User: Which surface of the target, a PilZ domain-containing protein from a Gammaproteobacteria bacterium, does this nanobody cover?

Target: MTNFSDKPFREKRLFPRIVTQCQVLYRTPESKGWNVARLVDFSAIGMRIECDELLLLETPLSLQVKPCEDKVIPAISAEGRVVRCEPNADLRYEIACKLTKVSPA

Starting nanobody: QVQLQESGGGLVQAGGSLRLSCAVSGSVLIINEMDWYRQAPGKQRELVASLSVMGNINYADSVKGRFTITRDNAKNTVYLQMNSLKPEDTAVYYCHANVLGEGPTAEFGDYWGQGTQVTVSS

Co-folded model of the target and the binder:
């Protein structure tokens, strides 16, 4: 039997993130086509991406994660919504997306 | 359902080597992170090594240069190569993974193996 009740406290990691150029395509209801963002990481709430535009909280997103040959990132189709949007560099924004549906692309 | 299975533990002399394996099975879409933790008697569980889907690797200071974490993407398996083992490495080693499974849920979950005993004799 797996030890499901034995969940240790998870310490915060202190090593720097490797900057990657893995792509995520996204659309909002107002998009005319697919927009390009950089995949930042996956988290308990879903996915973080970096893009050139401010996205309002609760904006619905359609997402396509592109395969990244140097990483174990498969092609994925997803739906979600914006739960956080913060500026992080010159005219760029880090967007946290809560995913509601995910499937292989 | 995602399941983790450790193997490779056992008894070894100080200075020896072991390789632990952790296989992830079930309906797996993304494995965001795979880690090894250990817990020695009377101590808190501690992170030993981690490997993220984005390529980040971290080691506890006590094992740097001696332990190596690697992943076989085709098998959804992570390995911990433990060289130059010391008696203080004696512990139960646990595999942990943060995984998005296939299915209607869109949330990453944390999964643990049952643990495998590593005993290093002097």
């Amino acid at each position: 039997m797996t030890n499901f009740s034995d969940k240790p406290f998870r310490e915060k990691r202190l090593f720097p993130r490797i900057v990657t150029q893995c792509q995520v395509l996204y659309r909002t209801p107002e998009s005319k086509g697919w927009n390009v963002a950089r995949l930042v990481d996956f988290s308990a709430i879903g996915m973080r991406i970096e893009c050139d535009e401010l996205l309002l909280l609760e904006t619905p997103l359609s997402l396509q994660v592109k395969p990244c040959e140097d990483k174990v990132i498969p092609a994925i189709s997803a739906e979600g919504r914006v739960v956080r949007c913060e500026p992080n560099a010159d005219l760029r924004y880090e967007i946290a997306c809560k995913l509601t549906k995910v499937s292989p692309a | 359902q995602v399941q983790l299975q450790e193997s490779g533990g056992g008894l070894v002399q100080a200075g020896g080597s072991l390789r632990l394996s952790c296989a992830v099975s079930g309906s797996v879409l993304i494995i965001n992170e795979m880690d090894w933790y250990r817990q020695a008697p009377g101590k808190q569980r501690e992170l030993v090594a981690s490997l993220s889907v984005m390529g980040n690797i971290n080691y506890a200071d006590s094992v740097k240069g001696r332990f190596t974490i690697t992943r076989d993407n085709a098998k959804n398996t992570v390995y911990l190569q433990m060289n130059s083992l010391k008696p203080e490495d004696t512990a139960v080693y646990y595999c942990h993974a943060n995984v998005l499974g296939e299915g209607p849920t869109a949330e990453f979950g944390d999964y643990w193996g049952q643990g495998t005993q590593v005993t290093v004799s002097s």

Model: It covers a largely hydrophobic patch spanning the target's L39 and F42, V72 to I76, and V102 to P104. The binder's L29 and I30 in CDR1, V53 and M54 in CDR2, and F108 in CDR3 all rest there, with numbering sequential along each chain. Every structure and outcome here is a computed prediction about the interface, not a measurement.

User: The first round changes the binder's N to H at position 56 and F to M at position 108. What happens?

Model: The pair is predicted to be deleterious. In the starting design, N56 touches the target's I18 and F108 its F42. The variant cannot be placed reliably, so no new contacts explain the result.

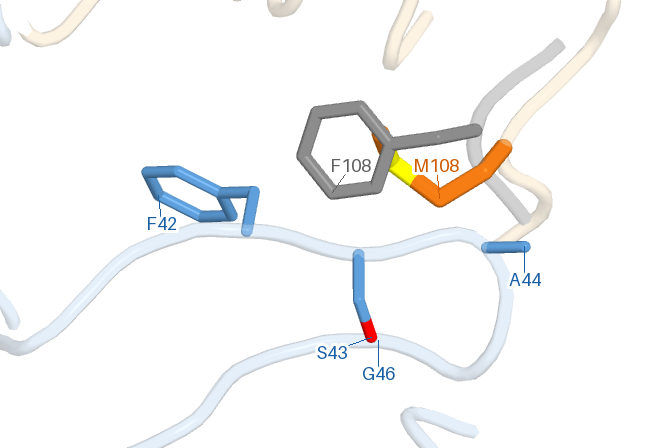
F to M at position 108 near the target's F42, S43 and A44, with the old side chain gray, the new one orange and target residues blue. Dashes in these pictures mark polar contacts in a single prediction; only those that persist from model to model count as bonds in the text.

User: What about L to Y at position 29, I to M at 30 and N to H at 56?

Model: This is expected to be a much stronger binder, and it becomes the running best. The pose shifts. Position 29 leaves the target's V102 and S103, keeps P104, adds P74 and I76, and hydrogen-bonds to the A75 backbone. M30 retains the target's F42, P74 and I76, while H56 trades I18 for a hydrogen bond to D41. Tyrosine's ring and hydroxyl plausibly suit a hydrophobic surface with exposed backbone, though the replacements share the credit.

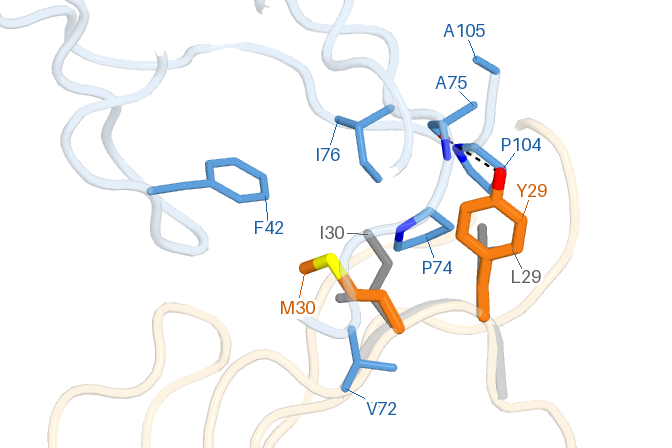
L to Y at position 29 and I to M at 30 by the target's F42, P74 and I76, with the old binder overlaid on the new pose.

User: From there, N to F at position 32 in CDR1 and A to G at 106 in CDR3?

Model: They are expected to hurt relative to the running best. The binder moves, and position 32 exchanges the target's S43 for F42 and V102, while 106 loses its faint touch on V102. Hydrogen bonds also form to the target's D41 and A44, so the contacts do not readily explain the decline.

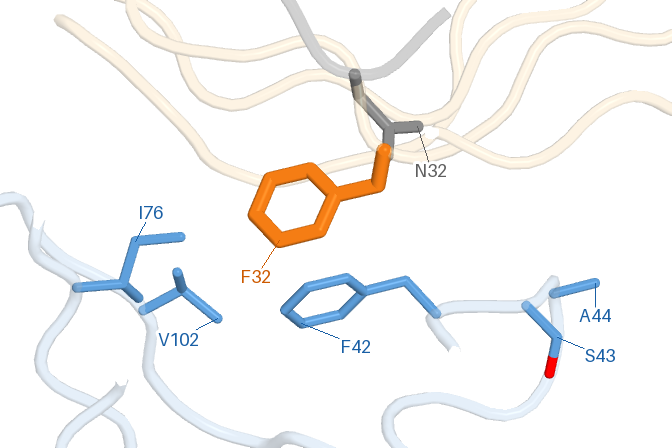
N to F at position 32 beside the target's F42, S43 and V102.

User: And A to G at position 106 with F to M at 108?

Model: The prediction is again deleterious. Both positions leave the target's V102, and 108 also leaves A44. Instead, the G106 backbone hydrogen-bonds to the target's Q23 and M108 meets V36, suggesting that CDR3 settles on a less favorable surface.

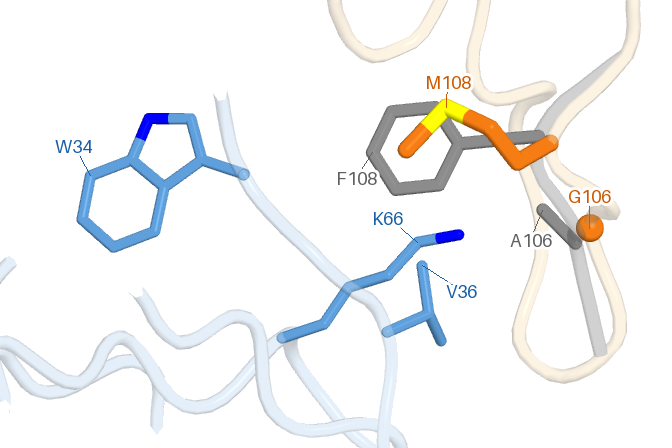
F to M at position 108 and A to G at 106 near the target's W34, V36 and K66, with the old binder superposed on the new pose.

User: How do M to E at position 54 and F to N at 108 fare?

Model: A much weaker binder is expected, with no dependable pose. In the running best, M54 lies against the target's L39, D41 and F42, and F108 against A44 and V102. Both replacements put polar groups at hydrophobic contacts, and glutamate may also repel the target's D41.

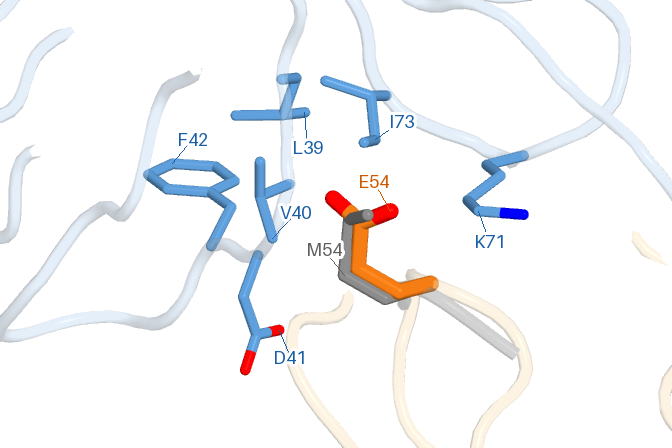
M to E at position 54, modelled on the earlier pose by the target's L39, D41 and F42.

User: Next come Y to E at position 29, N to R at 98 and P to L at 104.

Model: These are predicted to be strongly deleterious, and the variant's placement is uncertain. The binder's N98 and P104 only graze the target in the running best, so losing Y29's ring from the target's P74, I76 and P104 is a plausible cause.

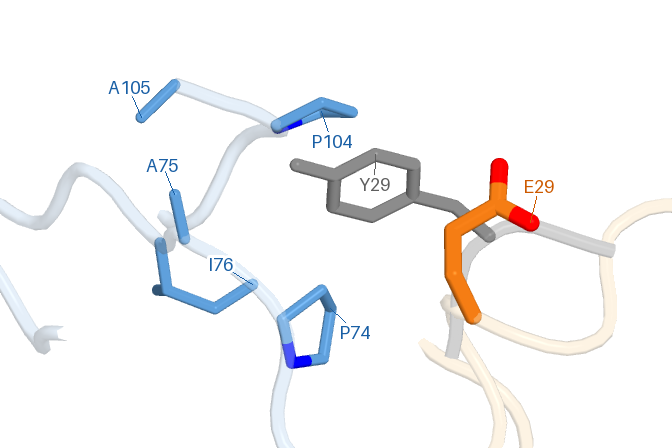
Y to E at position 29, set on the earlier pose near the target's P74, I76 and P104.

User: What of Y to I at position 29 with F to Y at 108?

Model: That is expected to hurt badly, and no trustworthy pose emerges. Isoleucine's side chain cannot supply Y29's hydrogen bond to the target's A75, while Y108 adds a hydroxyl where phenylalanine meets the target's nonpolar A44 and V102. Either could matter.

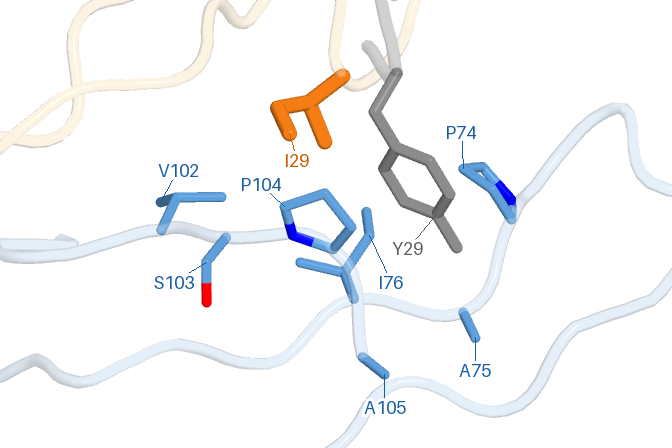
Y to I at position 29 beside the target's P74, A75 and I76.

User: Suppose the round has Y to L at position 29 and G to L at 103?

Model: Predicted binding is much weaker. In a shifted pose, L29 keeps the target's I76 and P104 but loses P74 and the bond to A75. Position 103 no longer brushes the target's P104. Some starting contacts return, including the binder's F108 on the target's F42, hinting that tyrosine helps set the newer pose.

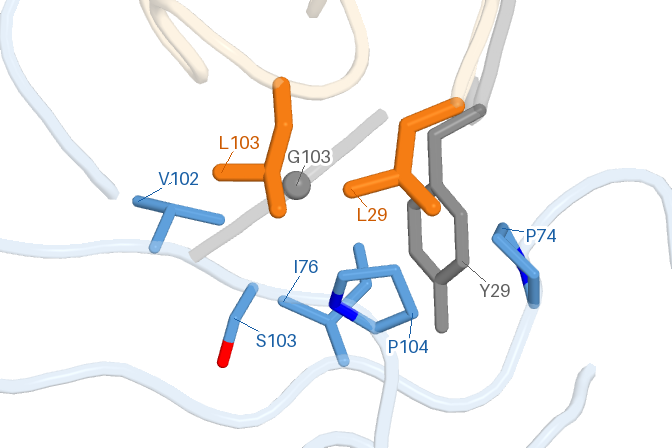
Y to L at position 29 and G to L at 103 by the target's I76 and P104, with the old binder laid over the new pose.

User: And Y to W at position 29, G to T at 103 and F to I at 108?

Model: The combination is predicted to be highly deleterious and yields no reliable pose. Tryptophan is aromatic, but may be too bulky for Y29's place among the target's P74, I76 and P104. The two CDR3 replacements could also be responsible.

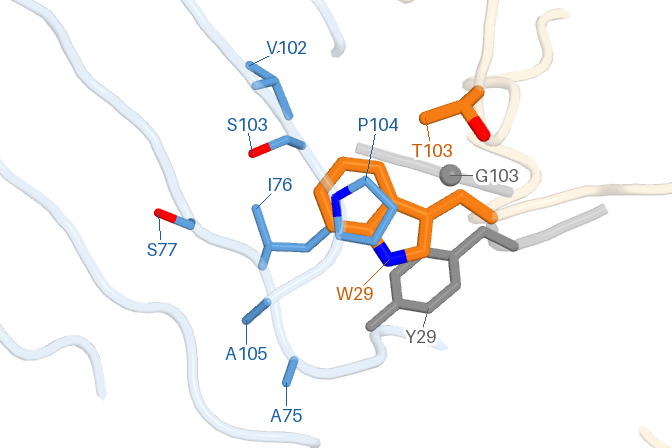
Y to W at position 29 and G to T at 103, placed on the earlier pose near the target's A75, I76 and P104.

User: What follows from M to S at position 30 and H to S at 56?

Model: Expect a far weaker binder, whose position cannot be resolved. Serine is probably too small and polar to replace M30 against the target's F42, P74 and I76, and may be too short to reach D41 as H56 does.

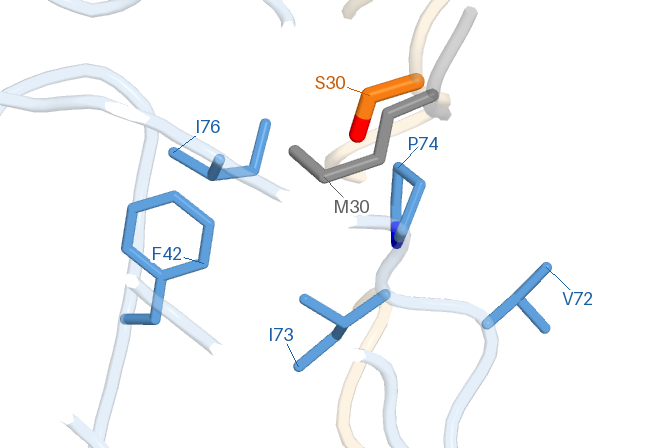
M to S at position 30, shown on the earlier pose with the target's F42, P74 and I76.

User: How about N to F at position 32 with F to M at 108?

Model: This pairing is predicted to be beneficial and becomes the running best. As the pose adjusts, position 32 keeps the target's S43 and adds F42, A44 and V102. M108 keeps A44 but gives up V102, and the binder's A106 meets the target's P104. Each replacement fares worse in earlier pairings, so flexible methionine may be making room for the new ring.

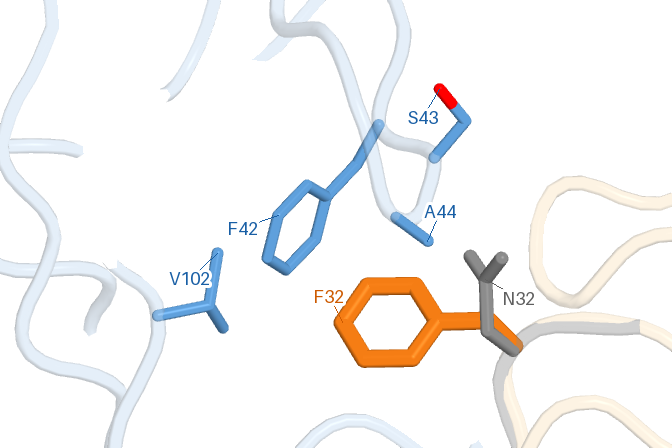
N to F at position 32 among the target's F42, S43, A44 and V102, with the old binder overlaid on the new pose.

User: Building on that, S to N at position 50 in CDR2 and Y to L at 111 in CDR3?

Model: They are expected to hurt. Neither position holds a lasting target contact before or after, so the effect is presumably indirect. The pose moves, with the binder's M54 losing the target's F42 and gaining V40.

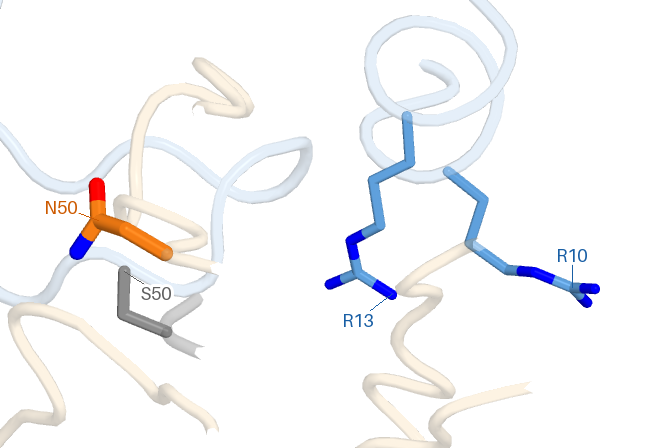
S to N at position 50 with the target's R10 and R13.

User: Then F to Y at position 32, G to S at 55 and N to R at 58?

Model: The predicted effect is strongly deleterious. After a shift in pose, Y32 keeps the target's F42, S43 and A44 but loses V102, perhaps because its hydroxyl suits that nonpolar spot poorly. S55 gains a hydrogen bond to the target's K71, evidently without compensating, and position 58 stays out of steady contact.

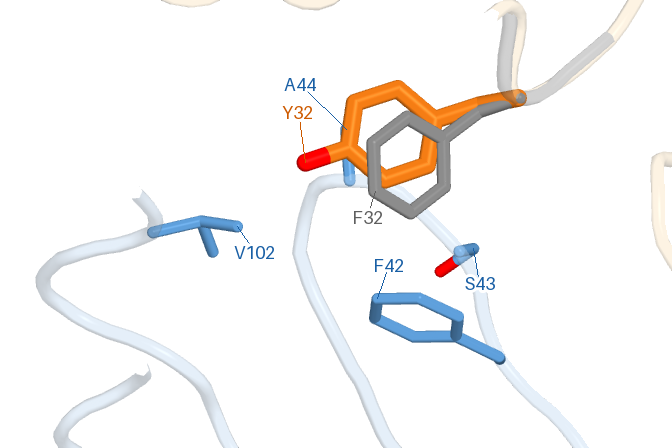
F to Y at position 32 by the target's F42, A44 and V102, with the old binder superposed on the new pose.

User: What do Y to R at position 29 and G to L at 55 do?

Model: They are expected to hurt considerably. R29 keeps the target's P74, P104 and the bond to A75 but loses I76, suggesting that the hydrogen bond alone is insufficient. L55 newly touches the target's K71, while the binder shifts and its M54 backbone loses a hydrogen bond to that lysine.

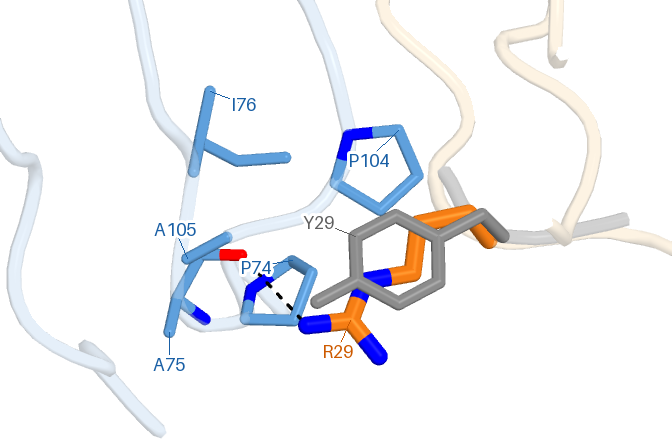
Y to R at position 29 near the target's P74, A75 and I76.

User: And E to R at position 102 with A to G at 106?

Model: This is expected to be a stronger binder, and it takes over as the running best. Position 102 has no stable target contact either way. Position 106 goes from resting on the target's P104 to skimming S103 and P104 in an altered pose. The contacts do not explain the gain, though loop flexibility or charge may contribute.

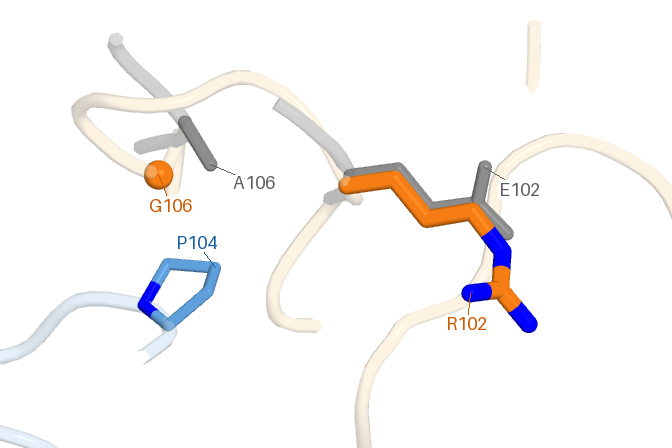
A to G at position 106 and E to R at 102 with the target's P104.

User: What about Y to G at position 29 and G to N at 103?

Model: The pair is predicted to be severely deleterious. Without a side chain, position 29 only grazes the target's P74 and loses I76, P104 and the bond to A75, probably leaving a gap. Position 103 loses its light touch on the target's P104, and the binder's F32 slips off the target's V102.

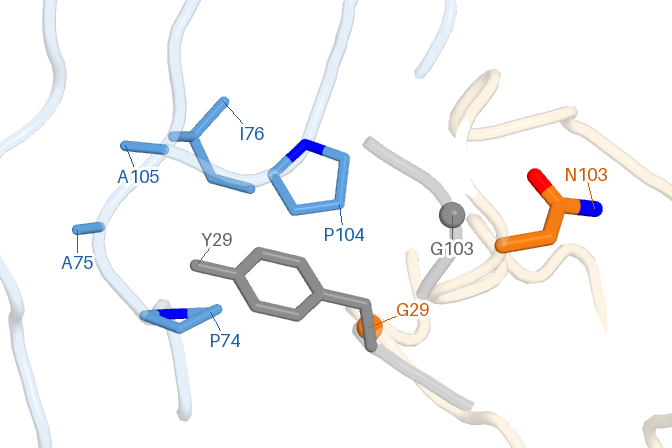
Y to G at position 29 and G to N at 103 by the target's P74, I76 and P104.

User: Which design is best overall?

Model: The one carrying Y29, M30, F32, H56, R102, G106 and M108. It is expected to be a much stronger binder than the start, with a confidently modelled interface.

Final nanobody: QVQLQESGGGLVQAGGSLRLSCAVSGSVYMIFEMDWYRQAPGKQRELVASLSVMGHINYADSVKGRFTITRDNAKNTVYLQMNSLKPEDTAVYYCHANVLGRGPTGEMGDYWGQGTQVTVSS

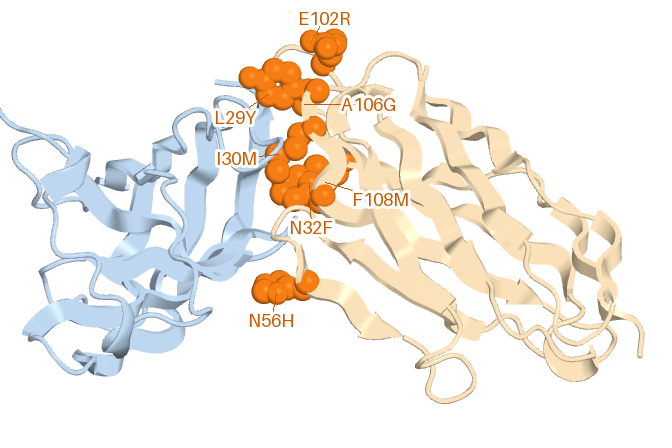
The whole final complex, with the target pale blue, the binder pale orange and side chains that differ from the start as orange spheres.

User: So what does this target want from a binder?

Model: The predictions favor a hydrophobic CDR1 core with well-placed hydrogen bonds. Tyrosine at binder position 29 covers the target's P74, I76 and P104 while bonding to the A75 backbone. Methionine at 30 fits against the target's F42 and I73 to I76. Phenylalanine at 32, paired with methionine at 108, covers the target's F42 to A44 and V102. In CDR2, they favor methionine at 54 along the target's L39, D41 and F42, and a hydrogen-bonding histidine at 56 for D41.

They disfavor the other residues tried at 29, serine at 30 and 56, glutamate at 54, tyrosine at 32, and replacing glycine at 55 or 103. Because every round combines replacements, these preferences are inferences, and those at 32, 56, 106 and 108 give different outcomes in different company.